# Fitting a minibinder to a helical face of a bacterial lysozyme

How does a small protein cover a greasy surface with charges scattered around it? This site on a lysozyme from Pseudomonadota posed that problem: its helices displayed aromatic and aliphatic side chains, which favor burial, beside acidic and basic ones, which need water or a polar partner.

The target sequence was: MLPEKLLQLARRFEGLSLVPYICPAGVPTIGYGHTGRDVPAMGRIDRETAEAFLYIDMARAFVGAGKASPVLWTDEMKHAAIADFCFNLGVGRYRTSTLRRKGVDKGNWPRAAKELRRWVWGGGRRLPGLVRRREAEVALLLGNPAGGDSRSGGRQDG

The starting minibinder, 66 residues long, was: MTKEEQKEAAHRLLFNFVREEVGSERAEKLRGVFKPLADDIKAKGLVEIADFLHRAFLEETKRRGL

Structure prediction before any mutation:
């Protein structure tokens, strides 16, 4: 079963459309950020189908991340963080990245968090939505709670 | 899209994922595992069926060294 936190993260950042639309990058899209040849030109899907597309898309990203970085199979939340990155930006970009080679594959999670935070550019601009998504991935990667336990410096810069 | 068309799109998406992971011959051998489950999505929901197939696929590929 895929981690629920991966699905929650994807729903949060992709949003839901039950009808096809063209995303800002010019790609036909439906559901929770689902793209590909099976996106209909017209019509609608129901929410159950949007959830199924999300689950299959996240399963593909989860497997792709795990194949690229076998260490992730030992830590479900770190695996989920990298799976979201792979879904959002592509497993190809992950495979060739310093995020993979110098962070994840070395078990260097502070470095992996630093590398994740660099992936915030689209169309030559730093995008606040990508910044927020990378920070959510970093939180999942490091196991950081959102609140109380960080009063004395729980979250480190880096 | 009709509900049947949506089911077929989900089945095609899942089969294409499996084919990309294990190749066409092995994907056809696995078709019998996931097709009956996908046909019953009303009873269990498509998300739960996809999760079961994903987990079974990963375990089978590890067992076979794929």
């Amino acid at each position: 079963m895929l981690p629920e936190k991966l699905l929650q993260l994807a729903r949060r950042f992709e949003g839901l459309s039950l009808v096809p639309y063209i995303c800002p990058a010019g790609v036909p899209t439906i559901g929770y950020g689902h793209t590909g040849r099976d996106v209909p030109a017209m019509g609608r899907i129901d929410r159950e189908t949007a959830e199924a597309f999300l689950y299959i898309d996240m399963a593909r990203a989860f497997v792709g991340a795990g194949k690229a970085s076998p260490v992730l199979w030992t830590d479900e939340m770190k695996h989920a963080a990298i799976a979201d990155f792979c879904f959002n930006l592509g497993v190809g970009r992950y495979r060739t990245s310093t995020l993979r080679r110098k962070g994840v594959d070395k078990g260097n999670w502070p470095r992996a968090a630093k590398e994740l935070r660099r992936w915030v550019w689209g169309g030559g601009r730093r995008l606040p939505g990508l910044v927020r998504r990378r920070e959510a991935e970093v939180a999942l990667l490091l196991g950081n709670p959102a609140g109380g336990d960080s009063r004395s410096g729980g979250r480190q810069d880096g | 899209m009709t509900k049947e068309e949506q089911k077929e799109a989900a089945h095609r998406l899942l089969f294409n994922f499996v084919r990309e992971e294990v190749g066409s011959e092995r994907a056809e051998k696995l078709r019998g595992v996931f097709k009956p489950l996908a046909d019953d999505i009303k009873a269990k929901g498509l998300v739960e069926i996809a999760d079961f197939l994903h987990r079974a696929f990963l375990e089978e590929t590890k067992r076979r060294g794929l």

Every structure and effect described here came from computational prediction, and none was measured. Each step made substitutions in the binder and was compared with the running best.

Step 1. V47I lengthened a valine in the binder's third helix that rested against target E51. With it swapped in, the binder was predicted to bind about like the starting design, which stayed the running best. The isoleucine touched target M1 instead, apparently an even trade.

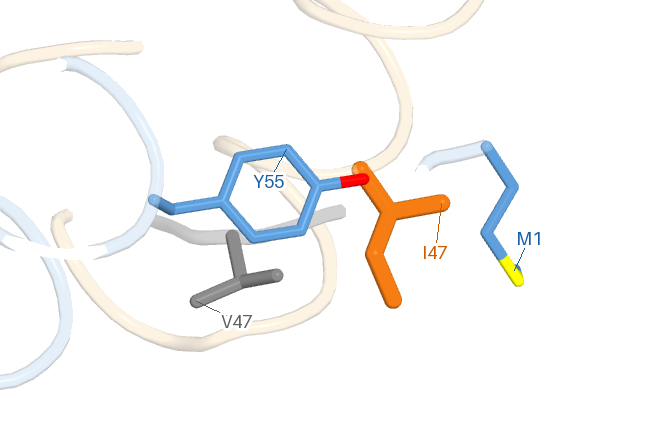
V47I near target M1 and Y55 (blue), with the old side chain in gray, the new one in orange and the old binder overlaid on the new pose. Only one of the repeated predictions is pictured each time, with dashes for its possible hydrogen bonds; the discussion ignores those that don't recur across predictions.

Step 2. A10V+L13T changed two first-helix residues: the alanine lay against target F53, and the leucine against H34, F53 and I56. The variant was predicted to be far better able to bind and became the running best. The valine added target A52, the threonine kept the leucine's partners, and the pose shifted, bringing binder F17 onto target I56. Enlarging one side chain while trimming another may have seated the helix better, though neither was tested alone.

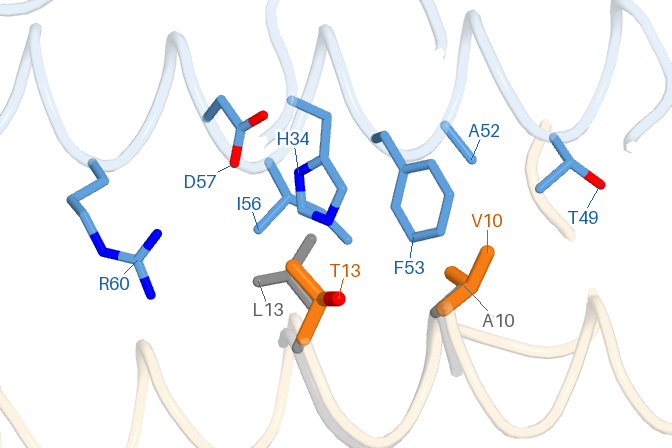
A10V+L13T among target residues including H34, A52, F53 and I56.

Step 3. M1L+K3M+A9G+F17Y altered the binder's N-terminus and first helix. The methionine had contacted target M42, G43 and R44; the lysine formed salt bridges with D46 and E48; the alanine touched F53; and the phenylalanine covered I56, A59, R60 and V63. Introducing the set sharply lowered predicted affinity, and it was dropped. Both salt bridges vanished, the glycine only grazed target F53, and the tyrosine lost V63 while hydrogen bonding to the A59 backbone. Lost charge pairing and glycine's tendency to loosen helices were plausible causes.

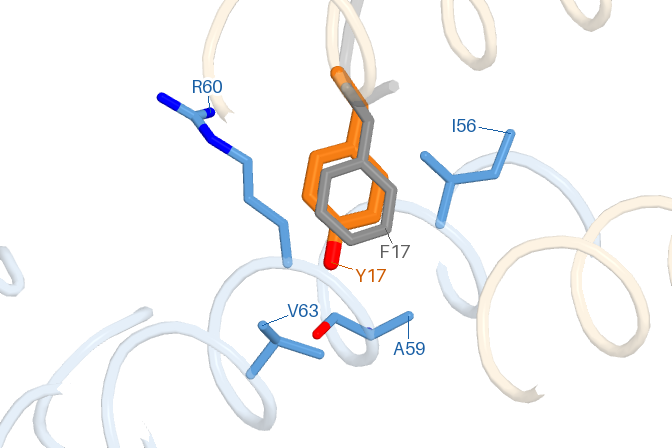
F17Y beside target I56, A59, R60 and V63.

Step 4. Q6I+A9R+I41V+F57A spanned the binder. In the first helix, the glutamine hydrogen bonded to target T49 and the D46 backbone, and the alanine met F53. The loop isoleucine touched target E48 and A52, and the third-helix phenylalanine V63, K67 and W73. The computed verdict was strongly detrimental, so the running best stood. No reliable pose emerged, leaving no contacts to explain the loss.

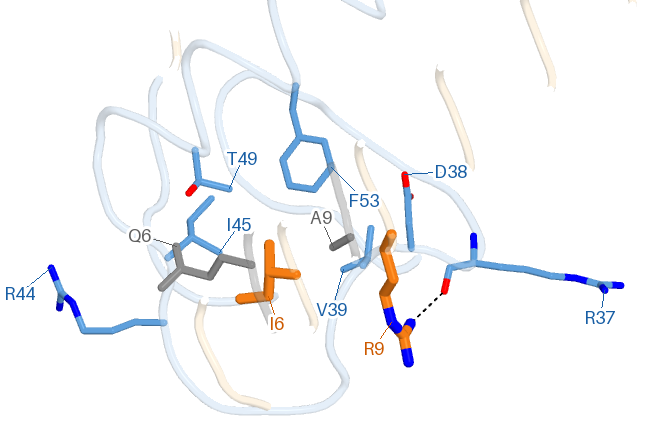
Q6I+A9R with target residues including D38, I45, T49 and F53.

Step 5. H54L replaced a third-helix histidine that leaned on target W73. The binder ended up stronger in the prediction, and the substitution was kept. The leucine settled against target Y55 and I56, while binder L14 also reached I56. A nonpolar side chain probably suited this hydrophobic patch better than a polar ring did.

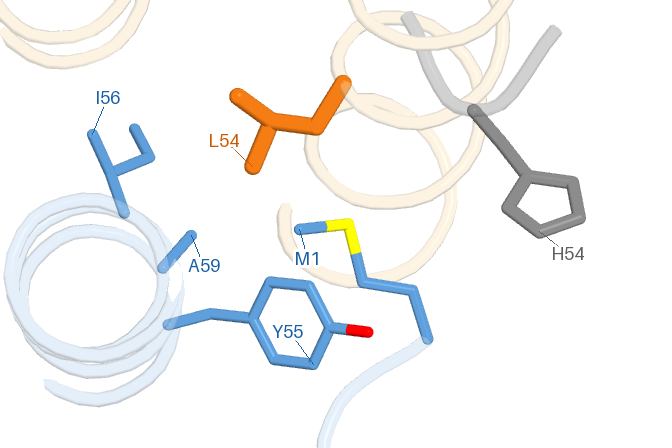
H54L near target M1, Y55, I56 and A59, with the old binder overlaid on the new pose.

Step 6. A9I+R12L+N16D+D51Q replaced an alanine against target F53, an arginine paired with D38, an asparagine brushing R60, and an aspartate hydrogen bonded to Y55 and the target's M1 backbone. This variant was expected to bind less well and was set aside. The isoleucine kept target F53, the leucine met R37 and D38, and the new aspartate paired with R37. The glutamine still touched target Y55 but made neither hydrogen bond, a loss that may have outweighed the gains.

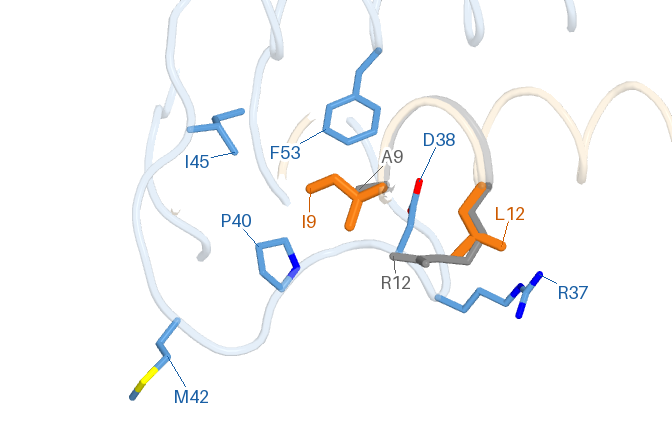
A9I+R12L near target residues including R37, D38 and F53.

Step 7. V10A+R12Y+D51T+L54F changed two residues in each contacting helix. The valine had touched target A52 and F53, the arginine D38, the aspartate M1 and Y55, and the leucine Y55 and I56. Together the substitutions greatly reduced modelled affinity and were discarded. The pose was too uncertain to read, and no single change could be blamed.

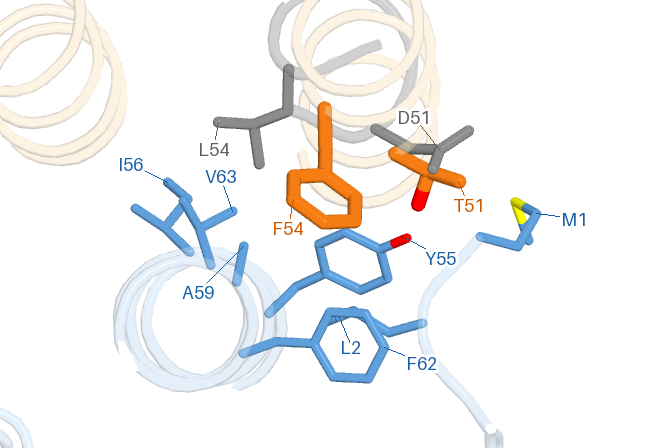
D51T+L54F with target residues including M1, Y55, I56 and A59.

Step 8. L58V shortened a third-helix leucine that touched target M1 and V63. The prediction judged it detrimental, and the leucine stayed. The valine retained target M1 but lost V63, suggesting that it lacked the reach to span both in this pose.

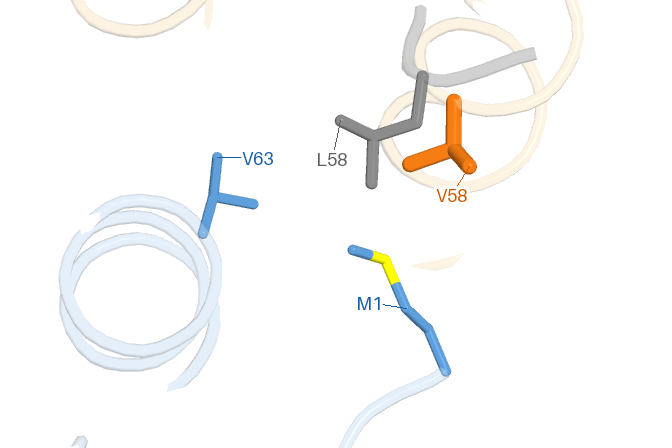
L58V beside target M1 and V63.

Step 9. A43I+V47I+L58V+T61S reworked the third helix. The alanine and threonine had no consistent target partners, while the valine touched target E51, A52 and Y55, and the leucine M1 and V63. Swapping in all four gave a stronger predicted binder, the new running best. Binder I43 now met target E48 and T49, binder I47 lay on A52 and Y55, and binder V58 and S61 both reached W73. Since V47I alone had been neutral and L58V alone unfavorable, the gain may have come from the new contacts at positions 43 and 61, or from the combination.

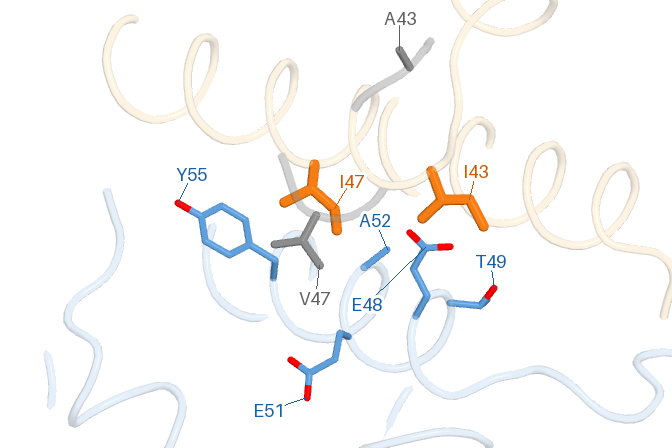
A43I+V47I alongside target E48, T49, E51, A52 and Y55.

Step 10. F57I replaced a third-helix phenylalanine that by now only skimmed target V63. The variant was predicted to be about as able to bind, and it was not adopted. The isoleucine made fuller contact with target V63, so the aromatic ring seemed dispensable here.

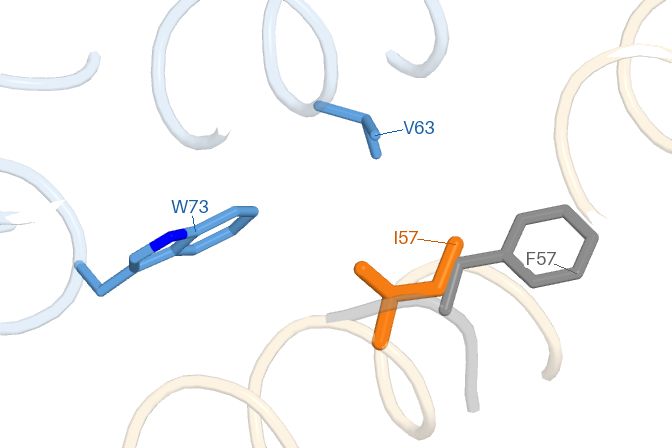
F57I near target V63 and W73.

Step 11. E21D shortened a first-helix glutamate that formed a salt bridge with target K67. Introducing it lowered predicted affinity, so the glutamate remained. The aspartate paired with target R60 instead and held K67 only through a backbone hydrogen bond. With the charge unchanged, glutamate's extra methylene probably mattered for reaching the lysine.

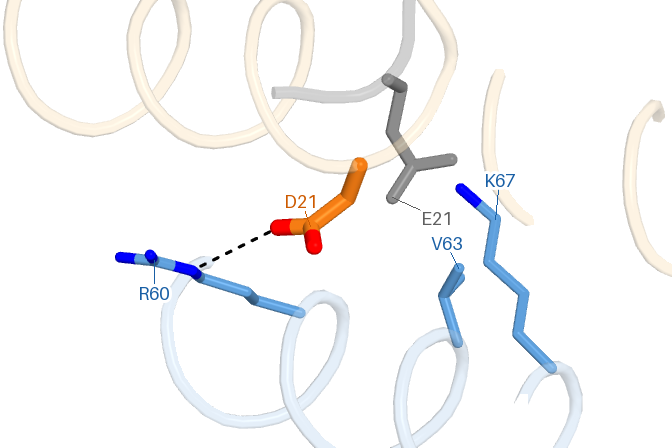
E21D with target R60, V63 and K67.

Step 12. L14K put a charge on the first helix where a leucine made only glancing contact with target I56. The computed verdict was severely detrimental, and the change was rejected. The lysine likewise grazed I56, and binder I43 lost target T49. These small changes hardly explained the drop; the charge may have been partly buried or disturbed the binder's own packing.

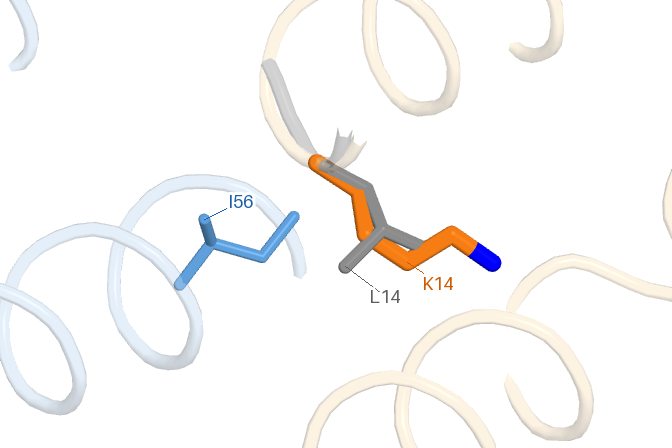
L14K beside target I56.

Step 13. H11F replaced a first-helix histidine with no lasting target contact. The binder came out stronger in the prediction and became the running best. The phenylalanine had no regular target partner either, but binder L14 gained target I56 and binder R55 gained target M1. The benefit was presumably indirect, perhaps through better packing between the binder's helices.

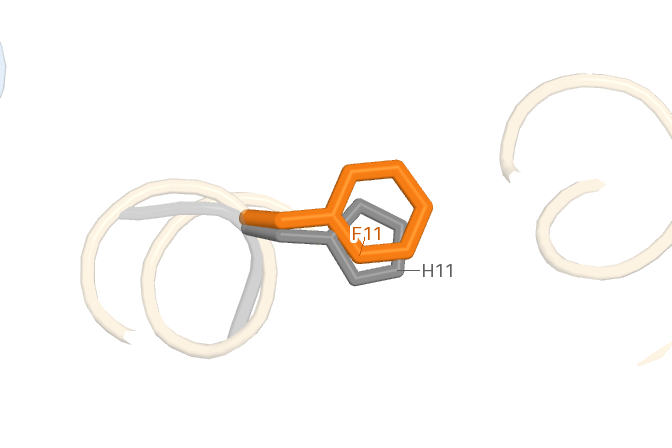
H11F, with no target residue close enough to be drawn.

Step 14. R12A removed the first-helix arginine that paired with target D38. The variant was expected to bind about as well, and the running best was unchanged. The alanine made no sustained target contact, suggesting that the salt bridge added little, as is common for ion pairs exposed to water.

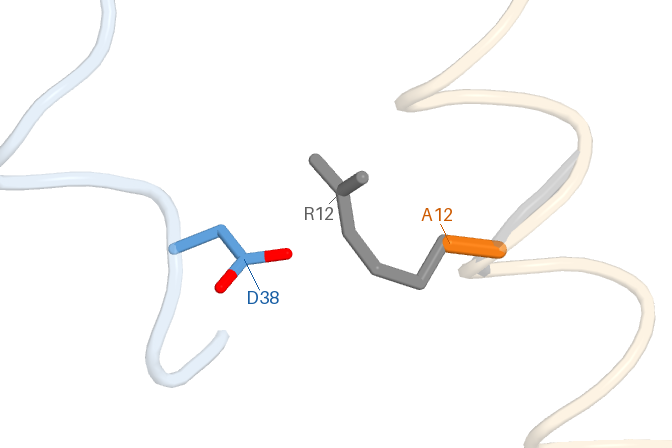
R12A near target D38.

Step 15. L54W enlarged the third-helix leucine, which now touched target L2, Y55 and A59. Introducing it left predicted affinity about level, and the leucine was retained. The tryptophan contacted target M1, L2, A59, F62 and V63 and hydrogen bonded to Y55. However, binder R55 lost target M1, and binder S61 and K62 lost W73, so gains and losses may have cancelled.

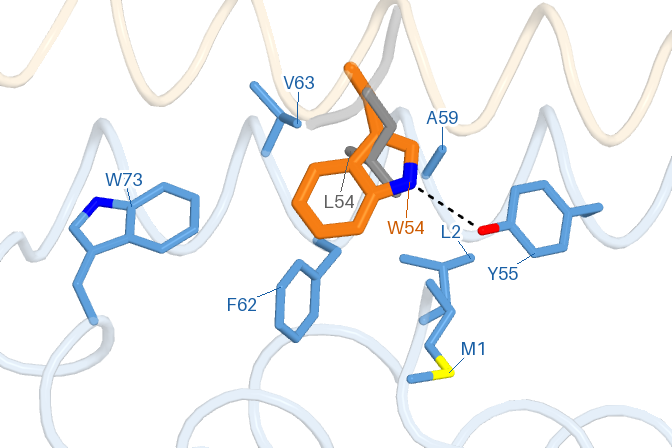
L54W among target M1, L2, Y55, A59, F62, V63 and W73.

Step 16. V10L+I43A enlarged the valine on target A52 and F53 and trimmed the isoleucine on E48 and T49. The prediction found the pair highly detrimental, and it was dropped. The leucine added target T49, but the alanine lost both partners, and binder A9, F17 and E20 lost packing against target F53, I56 and R60, respectively. The leucine may have wedged the first helix outward just as the third lost a foothold.

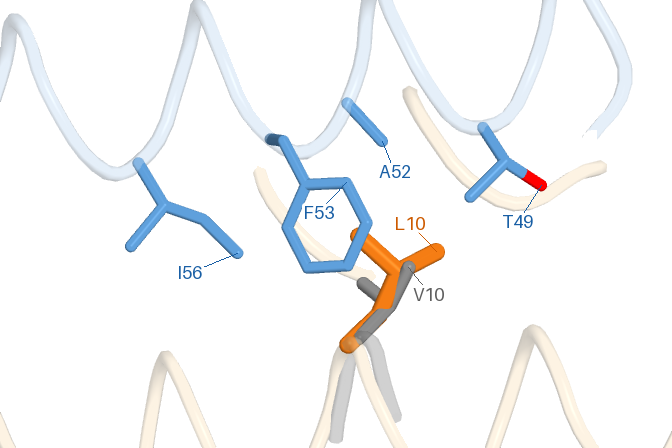
V10L beside target T49, A52, F53 and I56.

The overall best design came from step 13 and carried A10V+H11F+L13T+A43I+V47I+H54L+L58V+T61S. It was predicted to bind far better than the start, with a confidently modelled interface.

Its sequence was: MTKEEQKEAVFRTLFNFVREEVGSERAEKLRGVFKPLADDIKIKGLIEIADFLLRAFVEESKRRGL

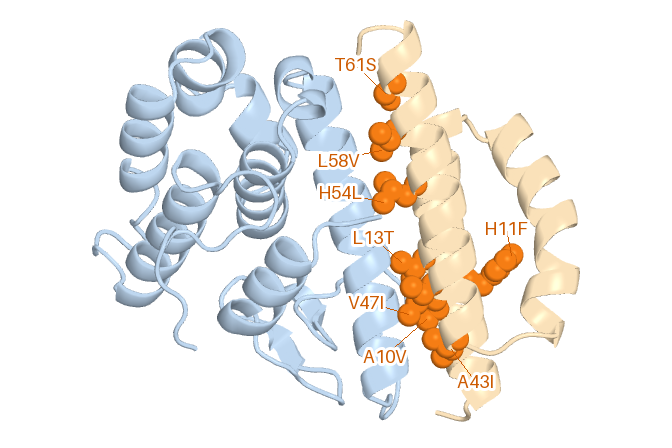
The final complex, with the target in pale blue, the binder in pale orange and side chains that differ from the start as orange spheres.

For this target, the predictions favored two helices fitted closely over the hydrophobic patch. On the binder's first helix, compact A9, V10 and T13 met target F53, nonpolar L14 touched I56, and aromatic F17 covered I56, A59, R60 and V63. Phenylalanine at binder position 11 appeared to help indirectly. On the third helix, aliphatic I43, I47 and L54 followed the target from E48 to A59, while binder V58 and S61 met target W73.

Around that core, the favored designs kept polar links from binder K3 to target D46 and E48, Q6 to T49, E20 to R60, E21 to K67, and D51 to Y55 and M1. The predictions argued against lysine at binder position 14 and a shorter acid at 21. Less conclusively, because the changes came in groups, they disfavored resizing binder V10 or giving up K3, I43 or D51. Extra bulk at position 54 brought no predicted gain, so fit seemed to matter more than simply adding contacts.